Student: The target is a thiamine phosphate synthase/TenI domain-containing protein from an Alphaproteobacteria bacterium.

Target sequence: MKQGLYLICGAETPDPITSFAKEKAGRPDALLCDPAGMTDAELRKFAAAVQAENVAFIVKNDVETALRIGADGVQIDYRPDIKKIRSKIGDIALGVLCATRDEAMRAGEAGADYIGFDGENAKELTEWWAELFNLPCVDFNPSDSSDSADFRVKPLGG

Starting minibinder: DTMFRLRKAMRRLYTLAERAIDRGDPGAARAFLEELEERYLPRMSGPSAEEIREMVAELRERIEAL

Structure prediction before any mutation:
């Protein structure tokens, strides 16, 4: 299957709605938002703009904020209590950022909806994962991301 | 169901259909693609749905060549 497009909105994006408007013609499937420095009102407004284009709005790390603002999902770093997080968030998407094969397999078993890899080994881990598993994966290294990932990433405004 | 869960299900069915073609079983291949097209693909939105339709059409042509 062809790669989807996963936009990345870091905390330093000064006008995320305007930046997203420039990127929506690329037909993105999802957007990962770092909520640091944004109020709930700002996040709800941004999420609504993204969701209006049928783009999944994923909050980075902050599970409570994701639930409060009606995000489509949350991405967390790997941790042993993923099943507890899965239960708490109900049916919304759960992404898990992993550093090893073991973490990725455990995250998948615990109910992740996608696996993410970053860092030096991201391409190797992504290629290994994609050959063996149907659960979507994302290579978050934008300068050397694998063509085997289910999504290519692009920084918003970059 | 999230977009991620739909992609997972469709990828599984597509792979099963490819394996069925590789073993010379067009009936099984058609059944997997039919489930993909009827159960999952209508729930996808946006340009990804069109791309998946094109991939399935290509696979159906391979089935007819058996």
């Amino acid at each position: 299957m062809k790669q989807g497009l996963y936009l990345i909105c870091g905390a330093e994006t000064p006008d995320p709605i305007t930046s997203f408007a420039k990127e929506k013609a690329g037909r993105p499937d999802a957007l990962l938002c770092d909520p640091a420095g944004m109020t709930d009102a700002e996040l709800r407004k941004f999420a609504a703009a993204v969701q209006a284009e049928n783009v999944a709005f994923i909050v980075k790390n902050d599970v409570e904020t994701a639930l409060r603002i009606g995000a489509d999902g949350v991405q967390i770093d790997y941790r042993p209590d993923i099943k507890k997080i899965r239960s708490k968030i109900g049916d919304i998407a759960l992404g898990v950022l992993c550093a090893t094969r073991d973490e990725a397999m455990r995250a998948g078993e615990a109910g992740a909806d996608y696996i993410g890899f970053d860092g030096e080994n991201a391409k190797e881990l992504t290629e290994w994962w994609a050959e063996l598993f149907n659960l979507p994966c994302v290579d978050f290294n934008p300068s050397d991301s694998s063509d085997s990932a289910d999504f290519r990433v692009k920084p918003l405004g970059g | 169901d999230t977009m991620f869960r739909l992609r997972k299900a469709m990828r599984r069915l597509y792979t099963l259909a490819e394996r069925a073609i590789d073993r010379g079983d067009p009936g099984a291949a058609r059944a997997f693609l039919e489930e993909l097209e009827e159960r999952y693909l209508p729930r996808m939105s946006g340009p990804s749905a069109e791309e998946i339709r094109e991939m399935v059409a290509e696979l159906r042509e391979r089935i007819e060549a058996l």

Tutor: Every structure and binding effect we discuss is computed rather than measured.

Student: Trial 1 makes Phe4Val, Arg5Lys, Arg12Tyr and Glu51Tyr in the binder's first and third helices. On the target, Phe4 packs against Tyr6, Tyr114 and Phe151, Arg5 pairs with Asp91 and Asp113, Arg12 grazes Asn134, and Glu51 touches Lys2. What happens?

Tutor: The predicted loss is large, with no reliable pose. Valine may be too small for that aromatic pocket, though any of these substitutions could contribute. The starting design remains our reference, the best so far.

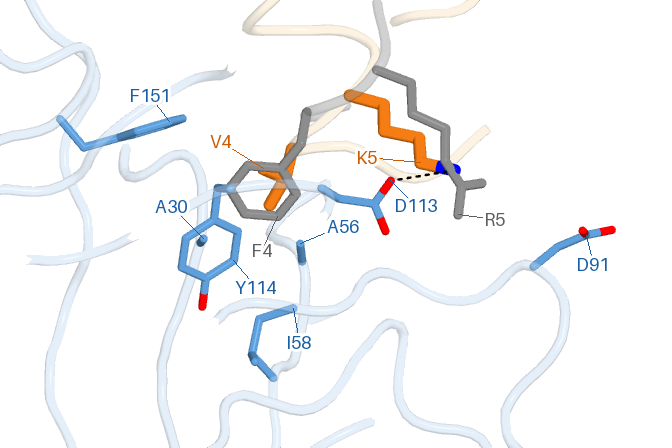
Phe4Val and Arg5Lys near target Asp91, Asp113, Tyr114 and Phe151, with old side chains gray, new ones orange and target residues blue. The close-ups each come from a single predicted structure, whose polar contacts are dashed; a bond that most other predictions lack is treated as absent in the text.

Student: Trial 2 makes Arg11Trp and Met55Leu. Both old residues touch target Met1, and Arg11 also forms a salt bridge with target Asp150.

Tutor: The predicted effect is positive, and this becomes the reference. Trp11 lies against target Met1 and Lys2, Leu55 loses steady contact, and Phe4 now reaches target Ala30 and Ile58. Added nonpolar packing may outweigh the lost salt bridge.

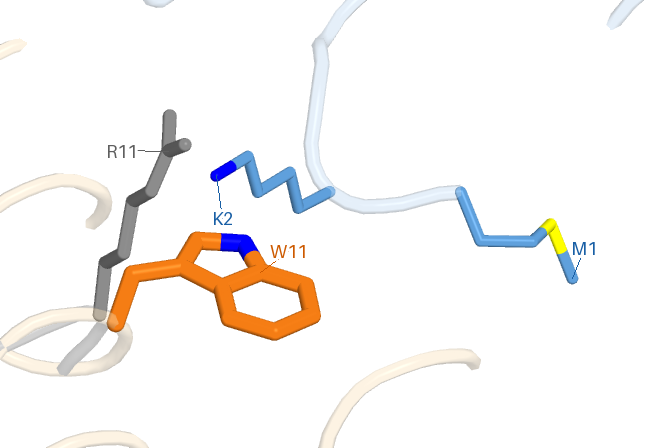
Arg11Trp beside target Met1 and Lys2, with the old binder overlaid on the new pose.

Student: Trial 3 makes Arg7Gln, Trp11Arg, Arg12Asn and Ser48Ala. On the target, Arg7 hydrogen-bonds to the Lys2 and Asp150 backbones, Trp11 covers Met1 and Lys2, Arg12 brushes Asn134, and Ser48 bonds to Asp29.

Tutor: Predicted affinity is much lower. Arg11 recovers its salt bridge and Gln7 bonds to target Asp29, but Ala48 has no hydroxyl to offer. Losing Arg7's charge between acidic target loops may also hurt.

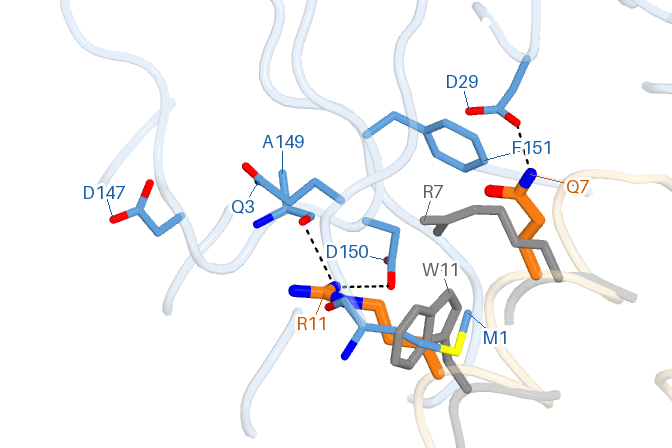
Arg7Gln and Trp11Arg near target Met1, Asp29, Asp150 and Phe151.

Student: Trial 4 makes Phe4Met, Arg5Leu, Lys8Ala and Arg12Glu. Phe4 fills the pocket, Arg5 and Lys8 pair with target Asp113 and Asp150 respectively, and Arg12 skims target Asn134.

Tutor: A large predicted loss follows, without a dependable pose. The helix gives up its ring and much of its positive charge, probably a poor match for a pocket rimmed by aspartates.

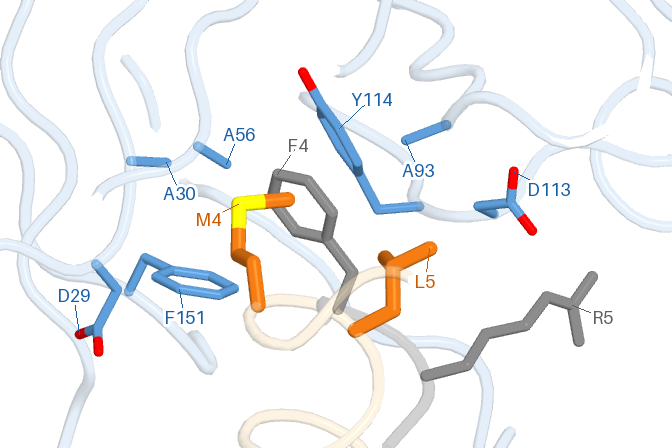
Phe4Met and Arg5Leu near target Ala30, Asp113, Tyr114 and Phe151.

Student: What about trial 5, with Arg5Glu, Arg7Leu, Arg12Tyr and Glu50Arg? On the target, Arg5 pairs with Asp113, Arg7 rests on Phe151, Arg12 grazes Asn134, and Glu50 pairs with Arg27.

Tutor: The predicted effect is strongly negative, and no trustworthy pose emerges. Both charge reversals would turn salt bridges into like-charge encounters, a plausible cause.

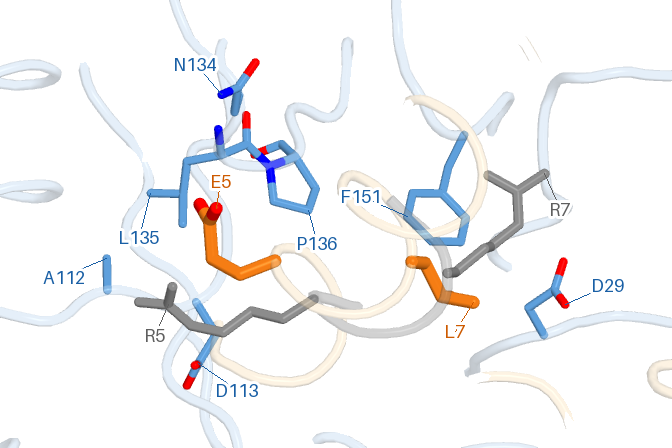
Arg7Leu and Arg5Glu, overlaid on the reference pose, near target Asp29, Asp113 and Phe151.

Student: Trial 6 makes Thr2Ser, Met3Lys, Lys8Arg and Trp11Arg. On the target, Thr2 touches Ala93 and Asp113, Met3 packs against Asp29 and Phe151, Lys8 pairs with Asp150, and Trp11 covers Met1 and Lys2.

Tutor: Predicted affinity is lower. Arg8 bonds to the target backbone at Ala130, Phe133 and Asn134, and Arg11 to that of Met1 and Asp147 through Ala149. However, Ser2 makes only faint contact, and Lys3 trades its packing for a backbone bond to target Asn54, which may cost more than the arginines add.

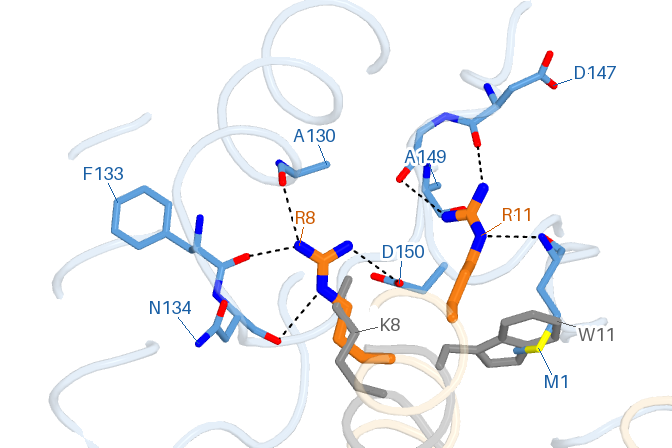
Lys8Arg and Trp11Arg near target Met1, Ala130, Asn134, Asp147 and Asp150.

Student: Trial 7 combines Lys8Arg and Trp11Arg, from those same starting contacts, with Met3Ile and Leu55Glu. Met3 lies on target Asp29 and Phe151, while Leu55 has no steady partner.

Tutor: This is a predicted gain and the new reference. The arginines bond as in trial 6, Ile3 keeps packing on target Asp29, and Glu55 lies against target Met1 and Lys2, bonding to the latter's backbone. Since both trials share the arginines, the difference lies at binder positions 2, 3 and 55, perhaps in retained packing and Glu55's new hold.

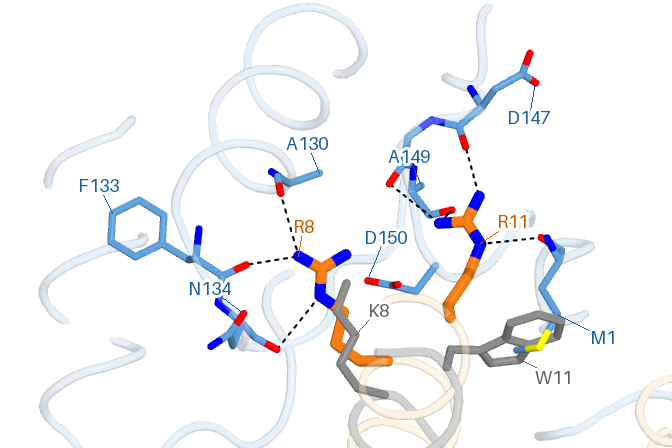
Lys8Arg and Trp11Arg beside target Phe133, Asn134, Ser148, Ala149 and Asp150.

Student: Trial 8 makes Pro26Ala, Tyr40His, Pro42Ser and Arg43Gln in the binder's second helix. None of the old residues steadily touches the target.

Tutor: Predicted affinity is higher, so all four carry forward into the reference. The new residues make no steady contact either, although binder Glu54 gains a salt bridge to target Arg27. Replacing prolines might ease the helix, but the contacts do not settle the reason.

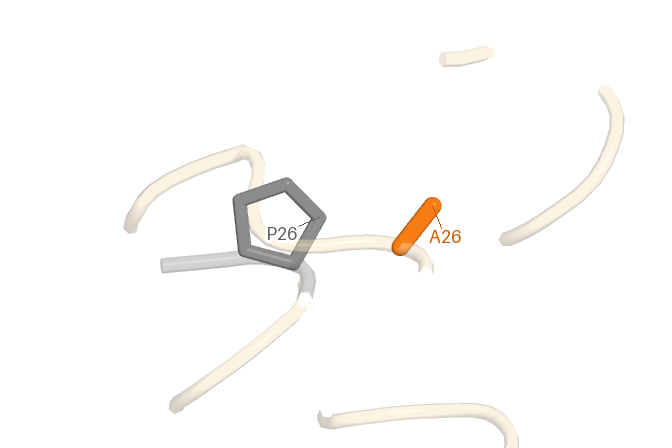
Pro26Ala, with no target residue near enough to draw.

Student: Trial 9 makes Arg8Val, Arg11Glu, Glu54Leu and Glu55Asp. Both arginines pair with target Asp150, Glu54 pairs with target Arg27, and Glu55 holds target Met1 and Lys2.

Tutor: There is a large predicted loss, and the pose shifts. Val8 packs on target Pro136 and Phe151, Glu11 sits against the like-charged Asp150, Leu54 loses contact, and Asp55 holds only Met1. Losing the salt bridges and Arg8's backbone bonds probably unseats the binder.

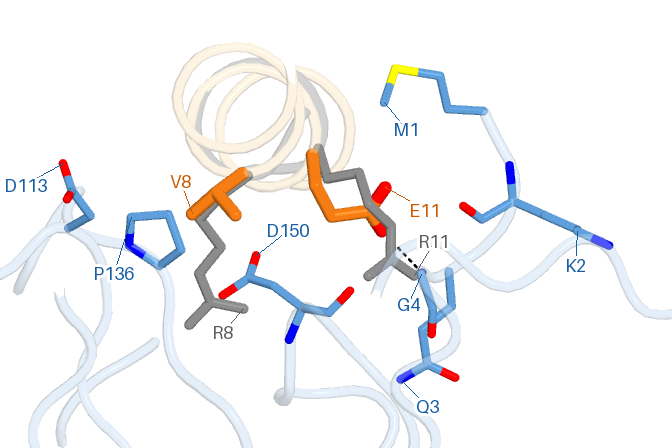
Arg11Glu and Arg8Val near target Gln3, Pro136 and Asp150, with the old binder overlaid on the new pose.

Student: Trial 10 makes Ile3His, Arg5Lys, Arg12Thr and Tyr14Trp. On the target, Ile3 touches Asp29, Arg5 binds Asp113 and the Ala112 backbone, Arg12 now bonds to Asn134, and Tyr14 rests on Met1.

Tutor: The predicted effect is negative. His3 bonds to Asp29, Lys5 keeps the salt bridge, and Trp14 stays on Met1. The bonds to Ala112 and Asn134 disappear, suggesting that arginine supplies more here than charge.

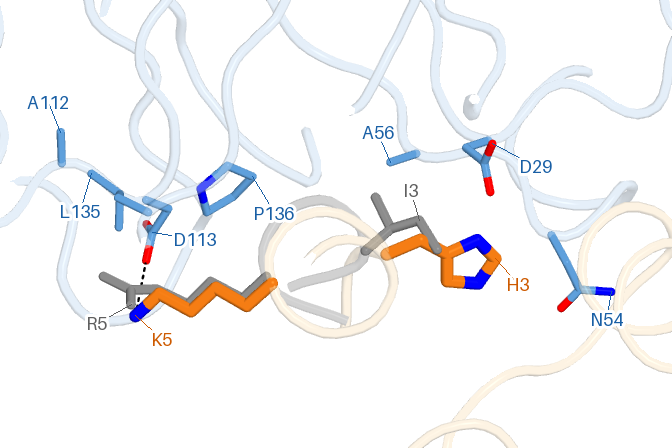
Arg5Lys and Ile3His near target Asp29, Ala112, Asp113 and Pro136.

Student: Trial 11 makes Phe4Asn and Glu51Lys. Phe4 sits among target Tyr6, Ile58, Tyr114 and Phe151, and Glu51 lies against target Arg27.

Tutor: Predicted affinity falls sharply, with no credible pose. A small polar amide suits a nonpolar pocket poorly, and lysine may repel Arg27. Either could be responsible.

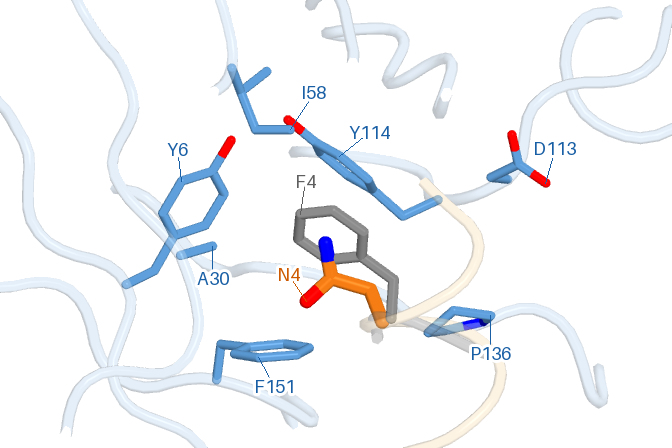
Phe4Asn, overlaid on the reference pose, among target Tyr6, Ile58, Tyr114 and Phe151.

Student: Trial 12 makes Phe4Met, Arg7Gln, Tyr14Phe and Glu51Gln. Phe4 occupies the pocket, Arg7 now pairs with target Asp29, and Tyr14 and Glu51 touch target Met1 and Arg27 respectively.

Tutor: The predicted loss is large. Phe14 and Gln51 keep those contacts, but Met4 misses target Ala30 and Ala93, and Gln7 cannot form the salt bridge. A less filled pocket and the missing charge are the likely costs.

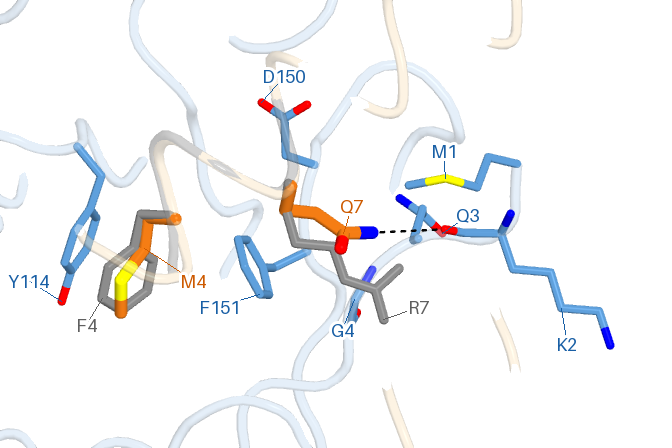
Phe4Met and Arg7Gln near target Lys2, Gly4, Tyr114 and Phe151.

Student: Trial 13 makes Arg8Ile and Met10Phe. Arg8 binds target Asp150 and the backbone around Asn134, while Met10 touches target Met1.

Tutor: The predicted effect is strongly negative, and the binder sits differently. Phe10 still touches Met1, while Ile8 lands near target Tyr114, Pro136 and Phe151. As with valine, a side chain unable to hydrogen-bond may leave the helix unanchored.

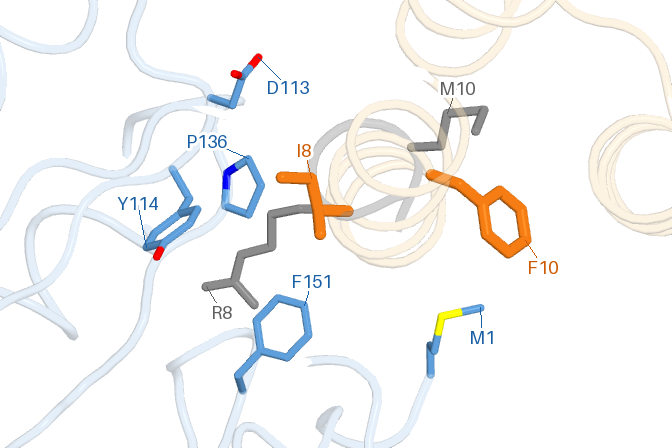
Arg8Ile and Met10Phe near target Met1, Tyr114 and Pro136, with the old binder overlaid on the new pose.

Student: Trial 14 makes Thr2Ser and Arg11Leu. Thr2 touches target Ala93 and Asp113. Arg11 packs on target Met1, pairs with Asp150 and bonds to the nearby backbone.

Tutor: Predicted affinity is about unchanged, and the reference stays. Ser2 only brushes its partners, and Leu11 keeps just the Met1 packing. Together with the earlier tryptophan, this suggests that Arg11's polar contacts are dispensable. It also makes Thr2Ser a less likely culprit in trial 6.

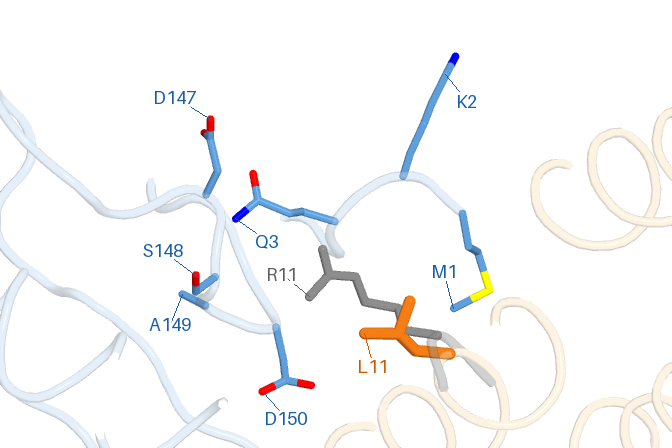
Arg11Leu near target Met1, Asp147, Ala149 and Asp150.

Student: Trial 15 makes Arg5Lys, Arg8Tyr, Pro47Trp and Glu50Asp. Arg5 and Arg8 pair with target Asp113 and Asp150 respectively, Pro47 rests on target Arg27, and Glu50 grazes it.

Tutor: Here the predicted loss is large. Trp47 keeps Arg27 and bonds to target Glu53, and Asp50 still grazes Arg27. But Lys5 only skims target Pro136, and Tyr8 merely packs along the Asn134 loop and Asp150. Bulk apparently cannot replace the lost polar bonds.

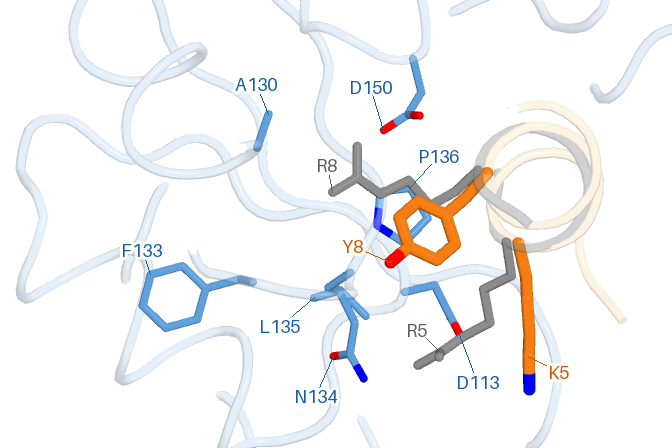
Arg8Tyr and Arg5Lys near target Asp113, Asn134, Pro136 and Asp150.

Student: Trial 16 makes Arg8Tyr, Met10Gly, Arg12Gly and Glu55Phe. Both arginines bond to target Asn134, while Met10 and Glu55 touch target Met1.

Tutor: Predicted affinity is far lower, and the pose is unresolved. Besides the loss of Arg8's bonds, the glycines probably destabilize the main binding helix.

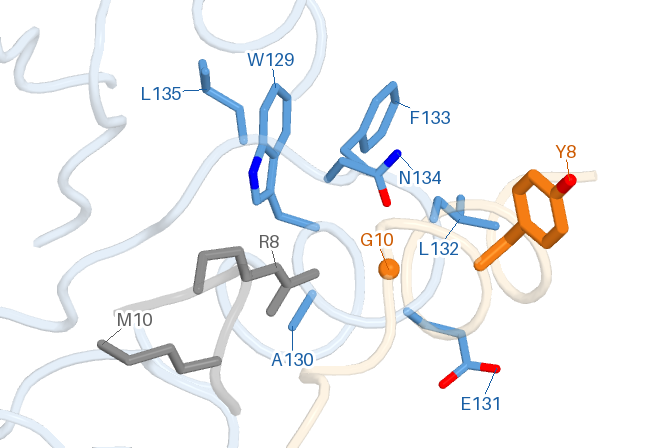
Arg8Tyr and Met10Gly, overlaid on the reference pose, near target Ala130, Phe133 and Asn134.

Student: Trial 17 makes Thr2Val, Ile3Trp, Arg8Lys and Tyr14Ile. On the target, Thr2 touches Ala93 and Asp113, Ile3 touches Asp29, Arg8 grips Asp150 and the Asn134 loop, and Tyr14 touches Met1.

Tutor: The predicted effect is very negative, with no reliable placement. Earlier references accommodate Lys8, so it is unlikely to explain everything. Trp3 might crowd the interface, but that is uncertain.

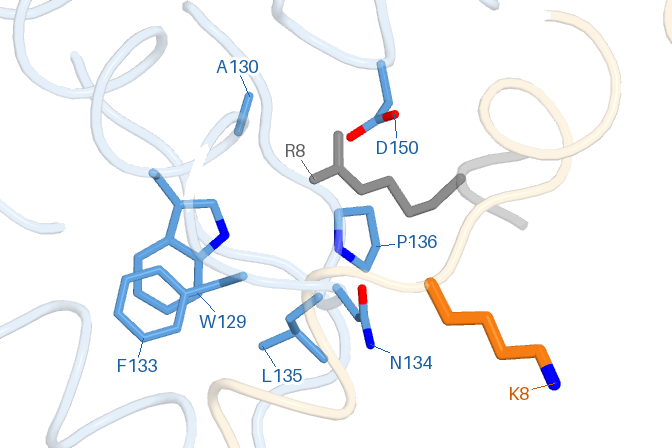
Arg8Lys, overlaid on the reference pose, near target Ala130, Asn134 and Asp150.

Student: Trial 18 makes Thr2Asn, Arg7Met, Ser48Ala and Ile52Leu. Thr2 touches target Ala93 and Asp113, Arg7 and Ser48 both bind target Asp29, and Ile52 touches target Met1.

Tutor: This brings a large predicted loss. Asn2 adds a bond to Asp113, Leu52 keeps Met1, and Met7 packs on target Gly4, Asp150 and Phe151. Neither Met7 nor Ala48 can bond to Asp29, which may leave its charge poorly satisfied.

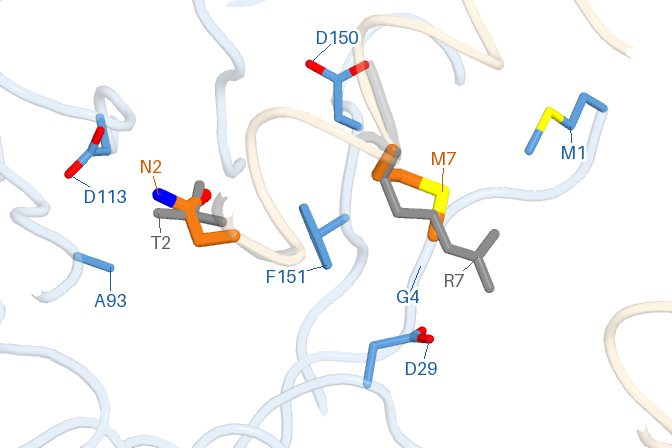
Arg7Met and Thr2Asn near target Gly4, Asp29, Asp113 and Phe151.

Student: Trial 19 makes Phe4Ile, Arg7Val, Arg8Gln and Arg12His. Phe4 fills the pocket, and the arginines bind target Asp29, Asp150 and Asn134, in that order.

Tutor: Predicted affinity drops steeply, leaving no convincing pose. The ring and the surrounding charges go together, so their effects cannot be separated.

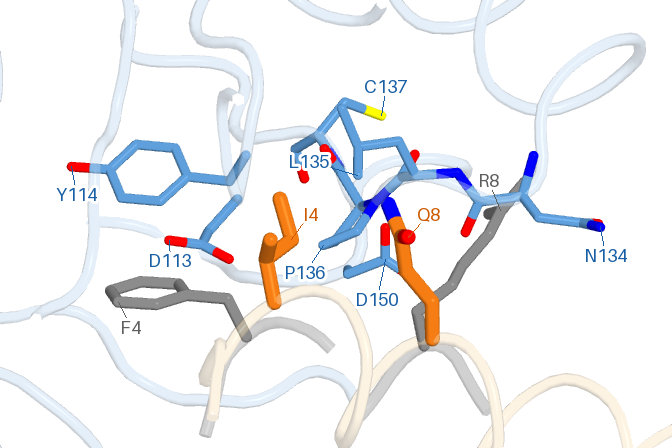
Phe4Ile and Arg8Gln, overlaid on the reference pose, near target Tyr114, Asn134, Pro136 and Asp150.

Student: Which design is best overall?

Tutor: The one from trial 8, with a confidently modelled interface and predicted affinity far above the start. It carries Met3Ile, Lys8Arg, Pro26Ala, Tyr40His, Pro42Ser, Arg43Gln and Met55Glu, with Arg11 restored.

Final sequence: DTIFRLRRAMRRLYTLAERAIDRGDAGAARAFLEELEERHLSQMSGPSAEEIREEVAELRERIEAL

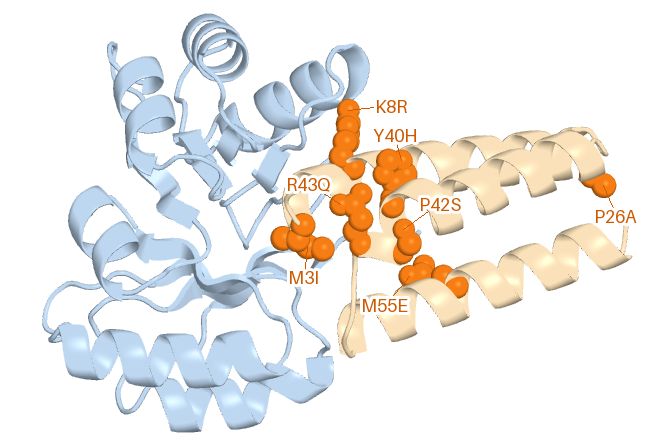
The final complex, with the target pale blue, the binder pale orange and side chains that differ from the start as orange spheres.

Student: What does this target want from a binder?

Tutor: The predictions favor phenylalanine at binder position 4, filling the pocket lined by target Tyr6, Ala30, Ile58, Tyr114 and Phe151. Around it they favor arginines: Arg5 for target Asp113, Arg7 for Asp29, and Arg8 for Asp150 and the backbone around Asn134. Binder position 11 accepts arginine, tryptophan or leucine against target Met1.

They also favor nonpolar packing at binder position 3, and a third helix offering Ser48 to target Asp29, Glu54 to target Arg27, and Glu55 to target Met1 and Lys2. They disfavor replacing Phe4, stripping or reversing the charges around it, and putting glycines in the first helix. Because substitutions always come in groups, these preferences are inferences from recurring patterns.